User: An aspartate sits on a strand of my target, a nuclear transport factor 2 family protein from Bacillaceae, with a nanobody modelled against it.

Target: MKVSNVSNLVRQYFTAYETKNKKTLDVLLSENFQFNSPVDDHINKKAYLQRCWPSSKHIQAYDIQNLLADGNEAVIRYECWLKSGTSYRNMEYFKIVGDKIEEIDVYFGYDLRKEFFSSAEGGNDG

Starting nanobody: DVQLQASGGGSVQAGGSLRLSCVASQNILSSFALGWYRQVPGSQRERVALIKGTRIAYAGSVEGRFTISRDNAKNSIYLQMNNLKPEDSAVYYCRASDGGDYWGQGTQVTVSS

Co-folded model of the target and the binder:
Amino acid sequence: MKVSNVSNLVRQYFTAYETKNKKTLDVLLSENFQFNSPVDDHINKKAYLQRCWPSSKHIQAYDIQNLLADGNEAVIRYECWLKSGTSYRNMEYFKIVGDKIEEIDVYFGYDLRKEFFSSAEGGNDG
Amino acid sequence: DVQLQASGGGSVQAGGSLRLSCVASQNILSSFALGWYRQVPGSQRERVALIKGTRIAYAGSVEGRFTISRDNAKNSIYLQMNNLKPEDSAVYYCRASDGGDYWGQGTQVTVSS
Repeated sequence: MKVSNVSNLVRQYFTAYETKNKKTLDVLLSENFQFNSPVDDHINKKAYLQRCWPSSKHIQAYDIQNLLADGNEAVIRYECWLKSGTSYRNMEYFKIVGDKIEEIDVYFGYDLRKEFFSSAEGGNDG
Repeated sequence: DVQLQASGGGSVQAGGSLRLSCVASQNILSSFALGWYRQVPGSQRERVALIKGTRIAYAGSVEGRFTISRDNAKNSIYLQMNNLKPEDSAVYYCRASDGGDYWGQGTQVTVSS
């Protein structure tokens, strides 16, 4: 798999969120898709679309700071600007199988000194 | 490789206005996140405004007072800063990002009370 194809799939994933295009997202994700984050761990495609996708309505734009791809894997560092005027920074791992996203692992980068450890209200989707 | 040149800084009294400009060395795709950041000595650089395609976002501290815009024909972005406050004093940097990160040299904005 060419590196440019992996990078393009990852960019399309974030563009789908920015444009609120659930249909495009559904096409990008493999039927064996697994999503992992500190909040939702080891969830399948159906659970991901039901539980995680709705937060897309809060997202204004992704500022992609680094996108590094090697083989069928990629890591992205970004800042997400929210419609509320706040933002957060994350890193995410992507695994591609064929022309589909097979796995996403999310690592939150927000300030842990806030009182968000036992609550999901401090975390935006990711 | 994108080179950015920021200009338009200066000194104004509180309540005044300034317009910052940033010119890119080459055509900037709509997929780029273009923006303005500012830094006070001894502090981390903070976000001010972002434009990506038709999507625009502001830091809460400047919303309603600052306006980011772009002119694709001139490969430029602008920051119109109205109702300036002393706390807006900083070096302002323009930035472009598409998975690589490009920064302009700063332009000083000083707002006196």

How do they meet?

Advisor: Every structure and binding outcome here is predicted, and none is measured. Numbering is sequential along each chain, with no antibody scheme. That aspartate, Asp63, meets the binder's Tyr37, Arg95 and Ser97. CDR2 reaches the target's helical Glu18 and joins framework Arg47 against the target's Trp81, while CDR3 lies by the target's Ile64 and Arg11.

User: What do L50M and R95G do to this baseline? Leu50 in CDR2 rests against the target's Asp63 and Trp81, and Arg95 in CDR3 forms a salt bridge with Asp63.

Advisor: The pair is expected to hurt, and no reliable pose emerges. Glycine cannot pair with a carboxylate, a likely cost, though methionine may contribute.

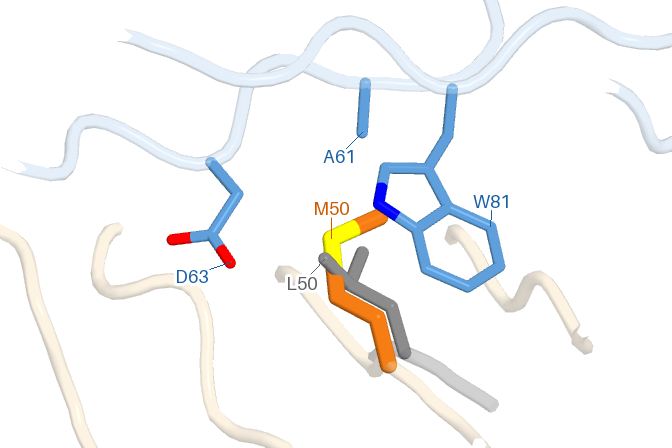
L50M near the target's Ala61, Asp63 and Trp81, with the old side chain gray, the new one orange and target residues blue. Only one of the repeated predictions is pictured each time, with dashes for its possible hydrogen bonds; some don't hold up in repeat predictions, and the text doesn't count them.

User: What about K52Y, R95N and D101S? Lys52 in CDR2 pairs with the target's Glu18 and hydrogen-bonds to its Tyr62 backbone. Arg95 pairs with Asp63, and Asp101 in CDR3 grazes the target's Gln65.

Advisor: Predicted affinity is far lower, and the binding mode is uncertain. Removing the positive partners of two target acids probably explains much of that.

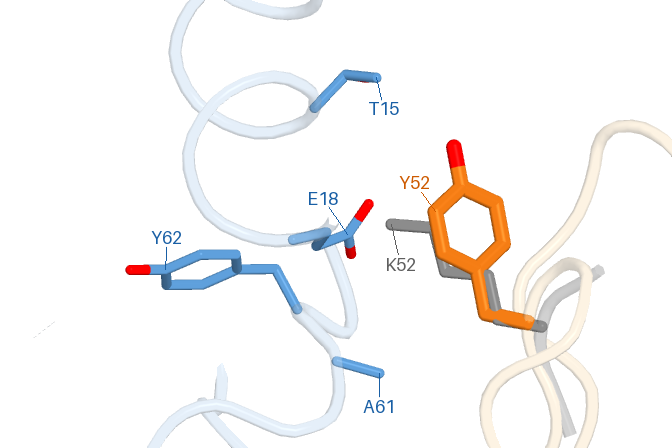
K52Y, overlaid on the baseline pose, near the target's Glu18 and Tyr62.

User: And G100R alone? Gly100 in CDR3 only brushes the target's Gln65.

Advisor: It comes out behind in the prediction. With no dependable pose, contacts cannot say why.

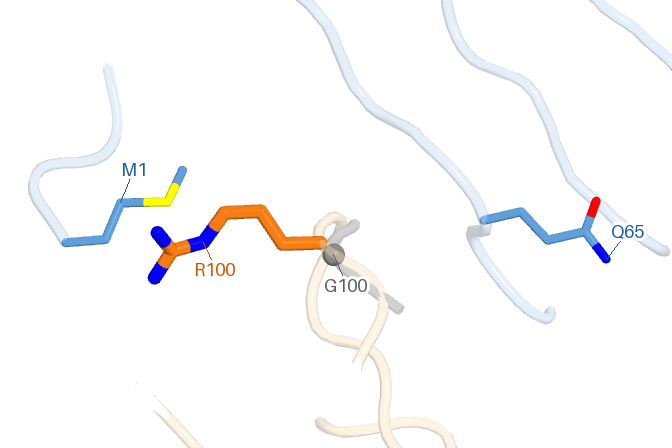
G100R near the target's Met1 and Gln65.

User: Take K52R, Y58H and D98E. Lys52 holds the target's Glu18 and Tyr62, Tyr58 in CDR2 skims its Trp81 and Gly85, and the backbone of Asp98 in CDR3 hydrogen-bonds to its Arg11.

Advisor: This variant is predicted to weaken binding greatly and cannot be placed with confidence. Both charges are preserved, so side-chain shape may matter, but no one replacement can be blamed.

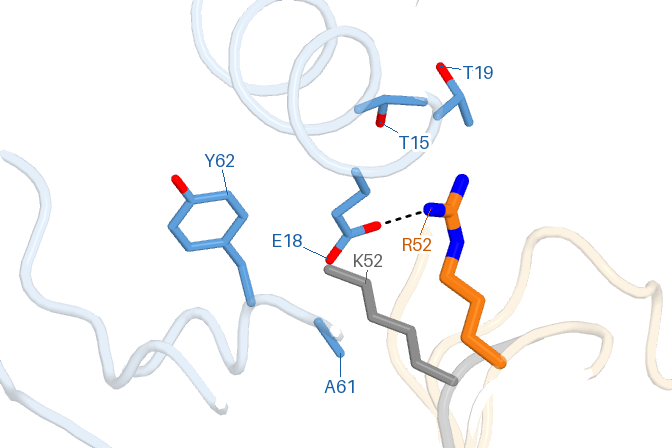
K52R near the target's Glu18 and Tyr62.

User: How do R95Q, S97F and G100Y fare? Arg95 and Ser97 both engage the target's Asp63, Ser97 also bonds to its Ile64 backbone, and Gly100 lies just by its Gln65.

Advisor: They fall far behind in the prediction, without a trustworthy pose. Asp63 loses a countercharge and a hydroxyl partner, and two new rings may crowd the strand.

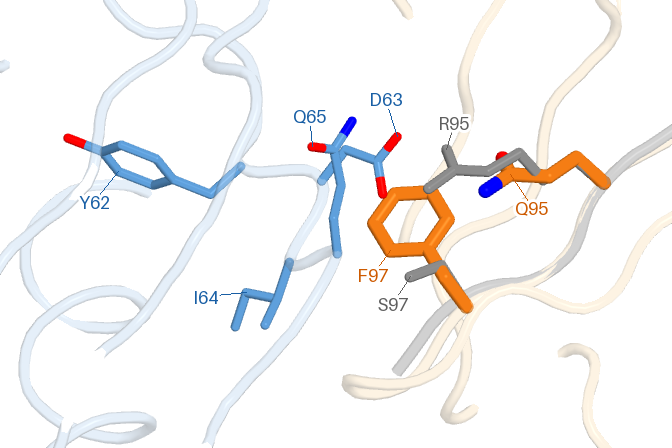
S97F and R95Q, overlaid on the baseline pose, near the target's Asp63 and Ile64.

User: What of Y58Q with S97T? Tyr58 lightly contacts the target's Trp81 and Gly85, and Ser97 hydrogen-bonds to its Asp63 and Ile64.

Advisor: Together they are expected to hurt badly, and the pose is unresolved. Threonine keeps the hydroxyl, so perhaps its extra methyl fits poorly, or the tyrosine matters more than its contacts suggest.

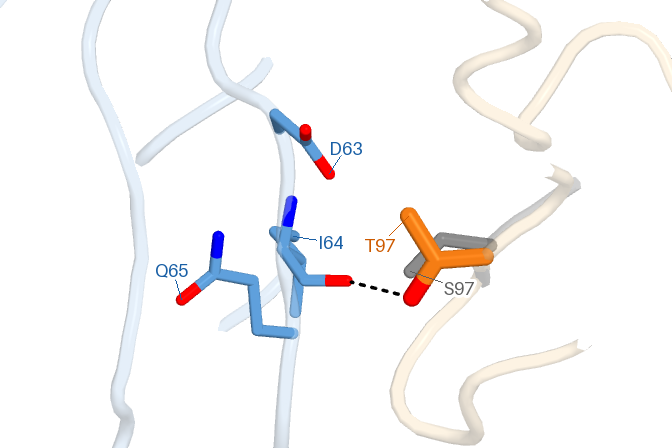
S97T near the target's Asp63, Ile64 and Gln65.

User: Suppose the replacement is R95K, at the salt bridge to the target's Asp63.

Advisor: Predicted affinity is higher, and this becomes the baseline. Lys95 keeps the bridge. The binder's Gly60 and Gly100 gain backbone hydrogen bonds to the target's Gly85 and Gln65, respectively. Ser97 loses its bond to Ile64, and the binder's Asp101 now sits near the like-charged Asp63. The slimmer lysine may let the backbones settle together.

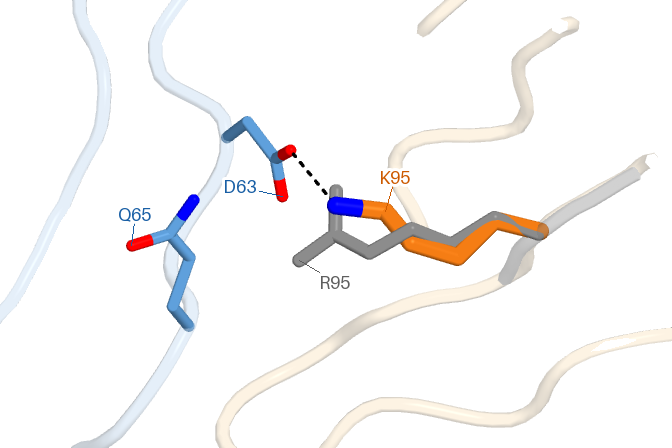
R95K near the target's Asp63 and Gln65.

User: What about S31T and D101E? Ser31 in CDR1 has no lasting target contact, and Asp101 is near the target's Asp63.

Advisor: The pair is predicted to strengthen binding and is carried forward. Glu101 stays near Asp63 but also packs against the target's Gln65 and forms a salt bridge with its Arg77. The binder's Gly99 adds a backbone bond to the target's Leu67. Glutamate's longer reach is the likely reason, since Thr31 makes no steady contact, though neither is tested alone.

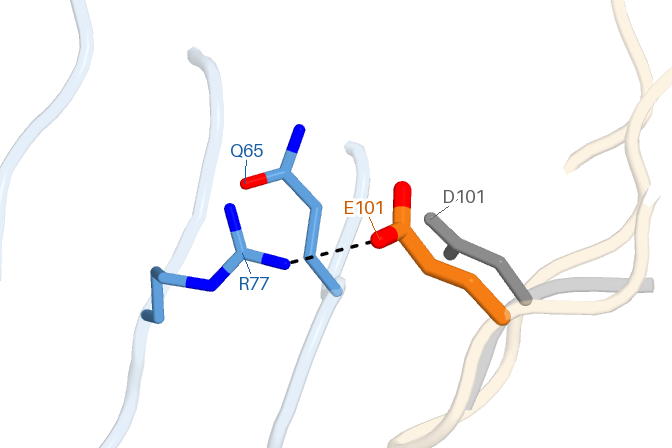
D101E near the target's Gln65 and Arg77.

User: And K52R with I56M, both in CDR2? Lys52 engages the target's Glu18 and Tyr62, and the Ile56 backbone bonds to its Gln60.

Advisor: Predicted affinity is lower. Met56 keeps the backbone bond and Arg52 keeps the salt bridge, but the Tyr62 bond disappears, and the binder's Arg55 no longer rests on the target's Ala61. Lysine's compact tip may serve both partners better than arginine's broad one.

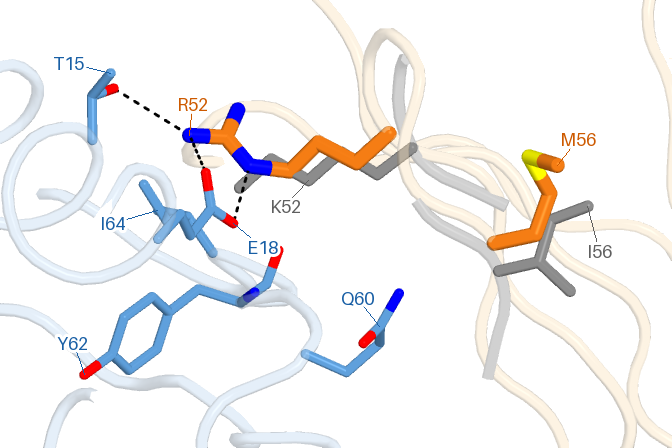
K52R and I56M near the target's Glu18, Gln60 and Tyr62.

User: Do S30I, F32Y and L34M matter? None of these CDR1 residues consistently touches the target.

Advisor: The variant comes out about level in the prediction, so the baseline stays. The new residues make no steady contact either, which probably explains the tolerance.

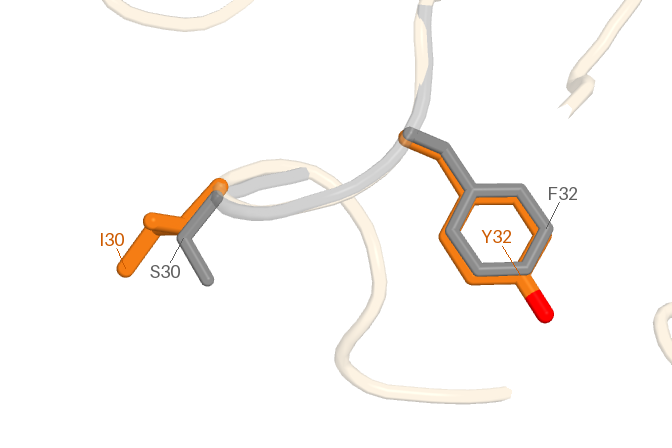
S30I and F32Y, with no target residue close enough to draw.

User: What happens with F32Y, T54G and G100R? Phe32 and CDR2's Thr54 lack stable target contacts, while Gly100 bonds backbone to backbone with the target's Gln65.

Advisor: This combination is expected to help, and all three enter the baseline. Arg100 keeps the backbone bond, Tyr32 and Gly54 gain no steady contacts, and Leu50 stops packing on the target's Asp63. The contacts don't explain the gain. G100R alone falls behind in the starting design, so its effect may depend on its surroundings, or the other replacements may be responsible.

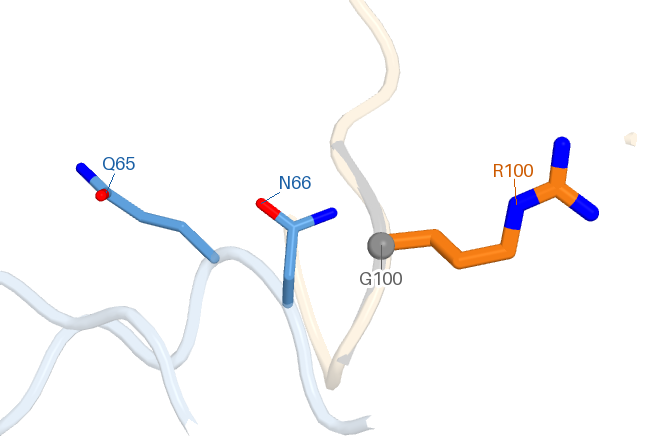
G100R near the target's Gln65 and Asn66.

User: How about A57L? Ala57 in CDR2 nestles against the target's Gln60 and Trp81.

Advisor: That is predicted to weaken binding. Leu57 touches the same residues, and Glu101 gains a backbone bond to the target's Gln65. However, Tyr37 loses its bond to Asp63, and Arg47 loses its hold on the target's Gly85 and Thr86. The extra bulk probably nudges the framework away.

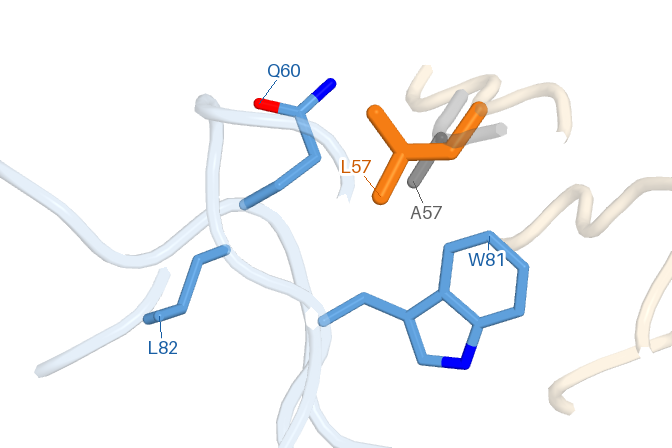
A57L near the target's Gln60, Trp81 and Leu82.

User: And L50Y with A57N? Both old residues lie against the target's Trp81, and Ala57 also meets its Gln60.

Advisor: In the prediction, this variant comes out behind. Tyr50 packs on Gln60 and Trp81, while Asn57 only grazes the target's Gly85. The binder's Ala33 reaches Trp81, and Glu101 gains the backbone bond to Gln65, but Tyr37 and Arg47 lose the same contacts as with A57L. Larger side chains here seem to shift the framework.

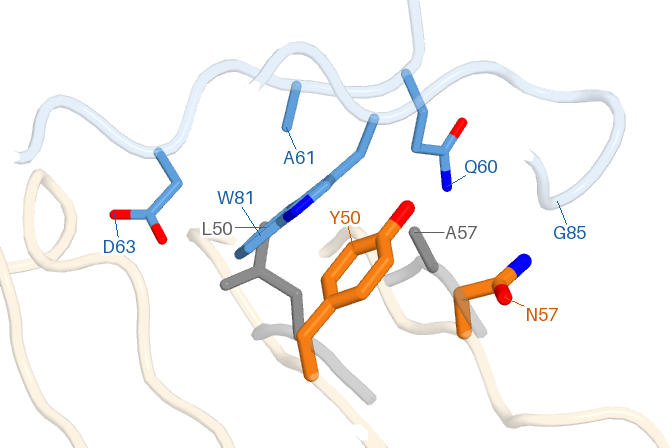
L50Y and A57N near the target's Gln60, Trp81 and Gly85.

User: Consider R55N, G99Y and E101D. Arg55 in CDR2 leans on the target's Glu18 and Ala61, Gly99 bonds to the backbones of its Ile64 and Leu67, and Glu101 contacts its Gln65 and Arg77 near Asp63.

Advisor: Predicted affinity is much lower, with no convincing pose. Tyrosine may obstruct the close backbone approach that glycine allows, and the two shorter side chains may fall short of their partners.

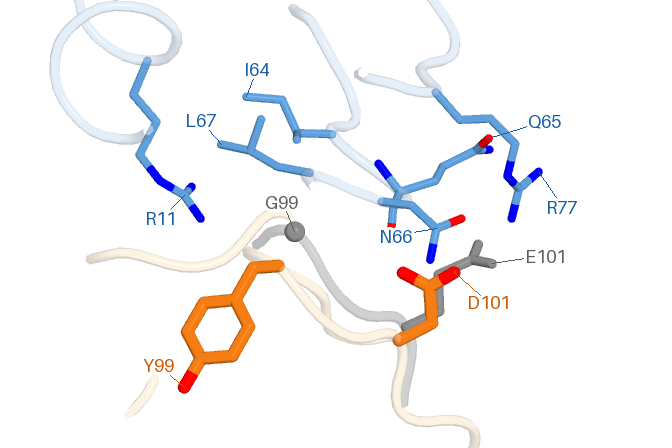
G99Y and E101D, overlaid on the baseline pose, near the target's Ile64, Gln65, Leu67 and Arg77.

User: What do A57F, Y58I and S97V do? Ala57 contacts the target's Gln60 and Trp81, Tyr58 brushes its Trp81 and Gly85, and Ser97 hydrogen-bonds to its Asp63.

Advisor: They are predicted to weaken binding sharply, leaving the placement uncertain. Valine cannot replace serine's hydrogen bond and phenylalanine may crowd Trp81, but the effects cannot be separated.

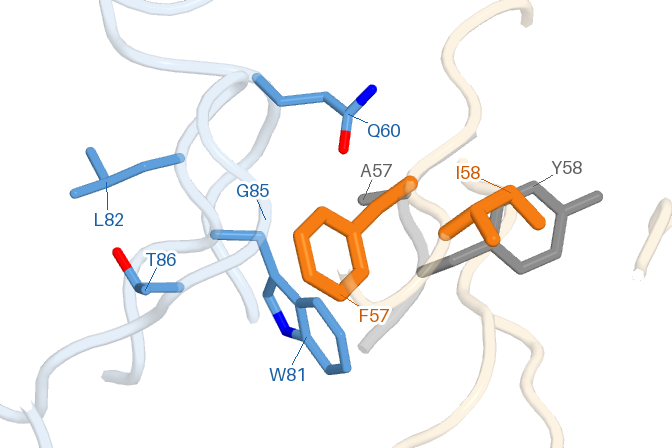
A57F and Y58I near the target's Gln60, Trp81 and Gly85.

User: And K95L with G99T? Lys95 pairs with the target's Asp63, and Gly99 bonds to its Ile64 and Leu67 backbones.

Advisor: Expect these to hurt severely, with no credible pose predicted. Leucine removes the countercharge, and branched threonine may distort the loop where glycine fits.

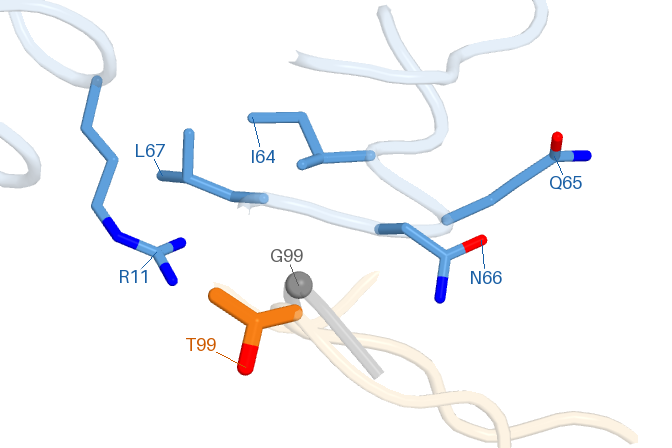
G99T, overlaid on the baseline pose, near the target's Ile64 and Leu67.

User: Which design is best overall?

Advisor: The baseline carrying S31T, F32Y, T54G, R95K, G100R and D101E comes out far ahead of the start in the prediction, with a confidently modelled interface.

Its sequence: DVQLQASGGGSVQAGGSLRLSCVASQNILSTYALGWYRQVPGSQRERVALIKGGRIAYAGSVEGRFTISRDNAKNSIYLQMNNLKPEDSAVYYCKASDGREYWGQGTQVTVSS

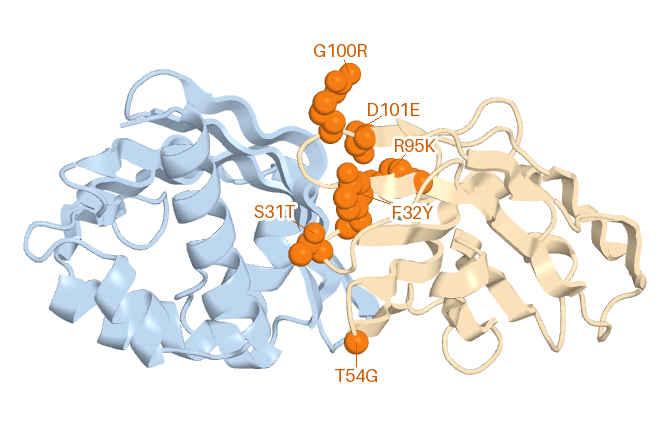
The whole final complex, with the target pale blue, the binder pale orange and side chains that differ from the start as orange spheres.

User: So what does this target want from a binder?

Advisor: The predictions favor surrounding the target's Asp63 with a positive charge at binder position 95, preferably lysine, and hydroxyls from Tyr37 and Ser97. Other charges are matched too: the binder's Lys52 with the target's Glu18, Glu101 with Arg77, Asp98 with Arg11, and Arg47 with Glu79.

They also favor CDR3 bonding to the target's backbone at Ile64, Gln65 and Leu67, with glycine at binder position 99. Against the target's Trp81, the binder's Leu50 and small Ala57 appear to leave the framework contacts intact.

Avoid bulk at binder position 57. Variants that neutralize 95 or replace Lys52, Tyr58, Ser97 or Gly99 also all fall behind, though each carries other replacements, so those cautions are less certain. The CDR1 positions without steady target contacts appear more forgiving.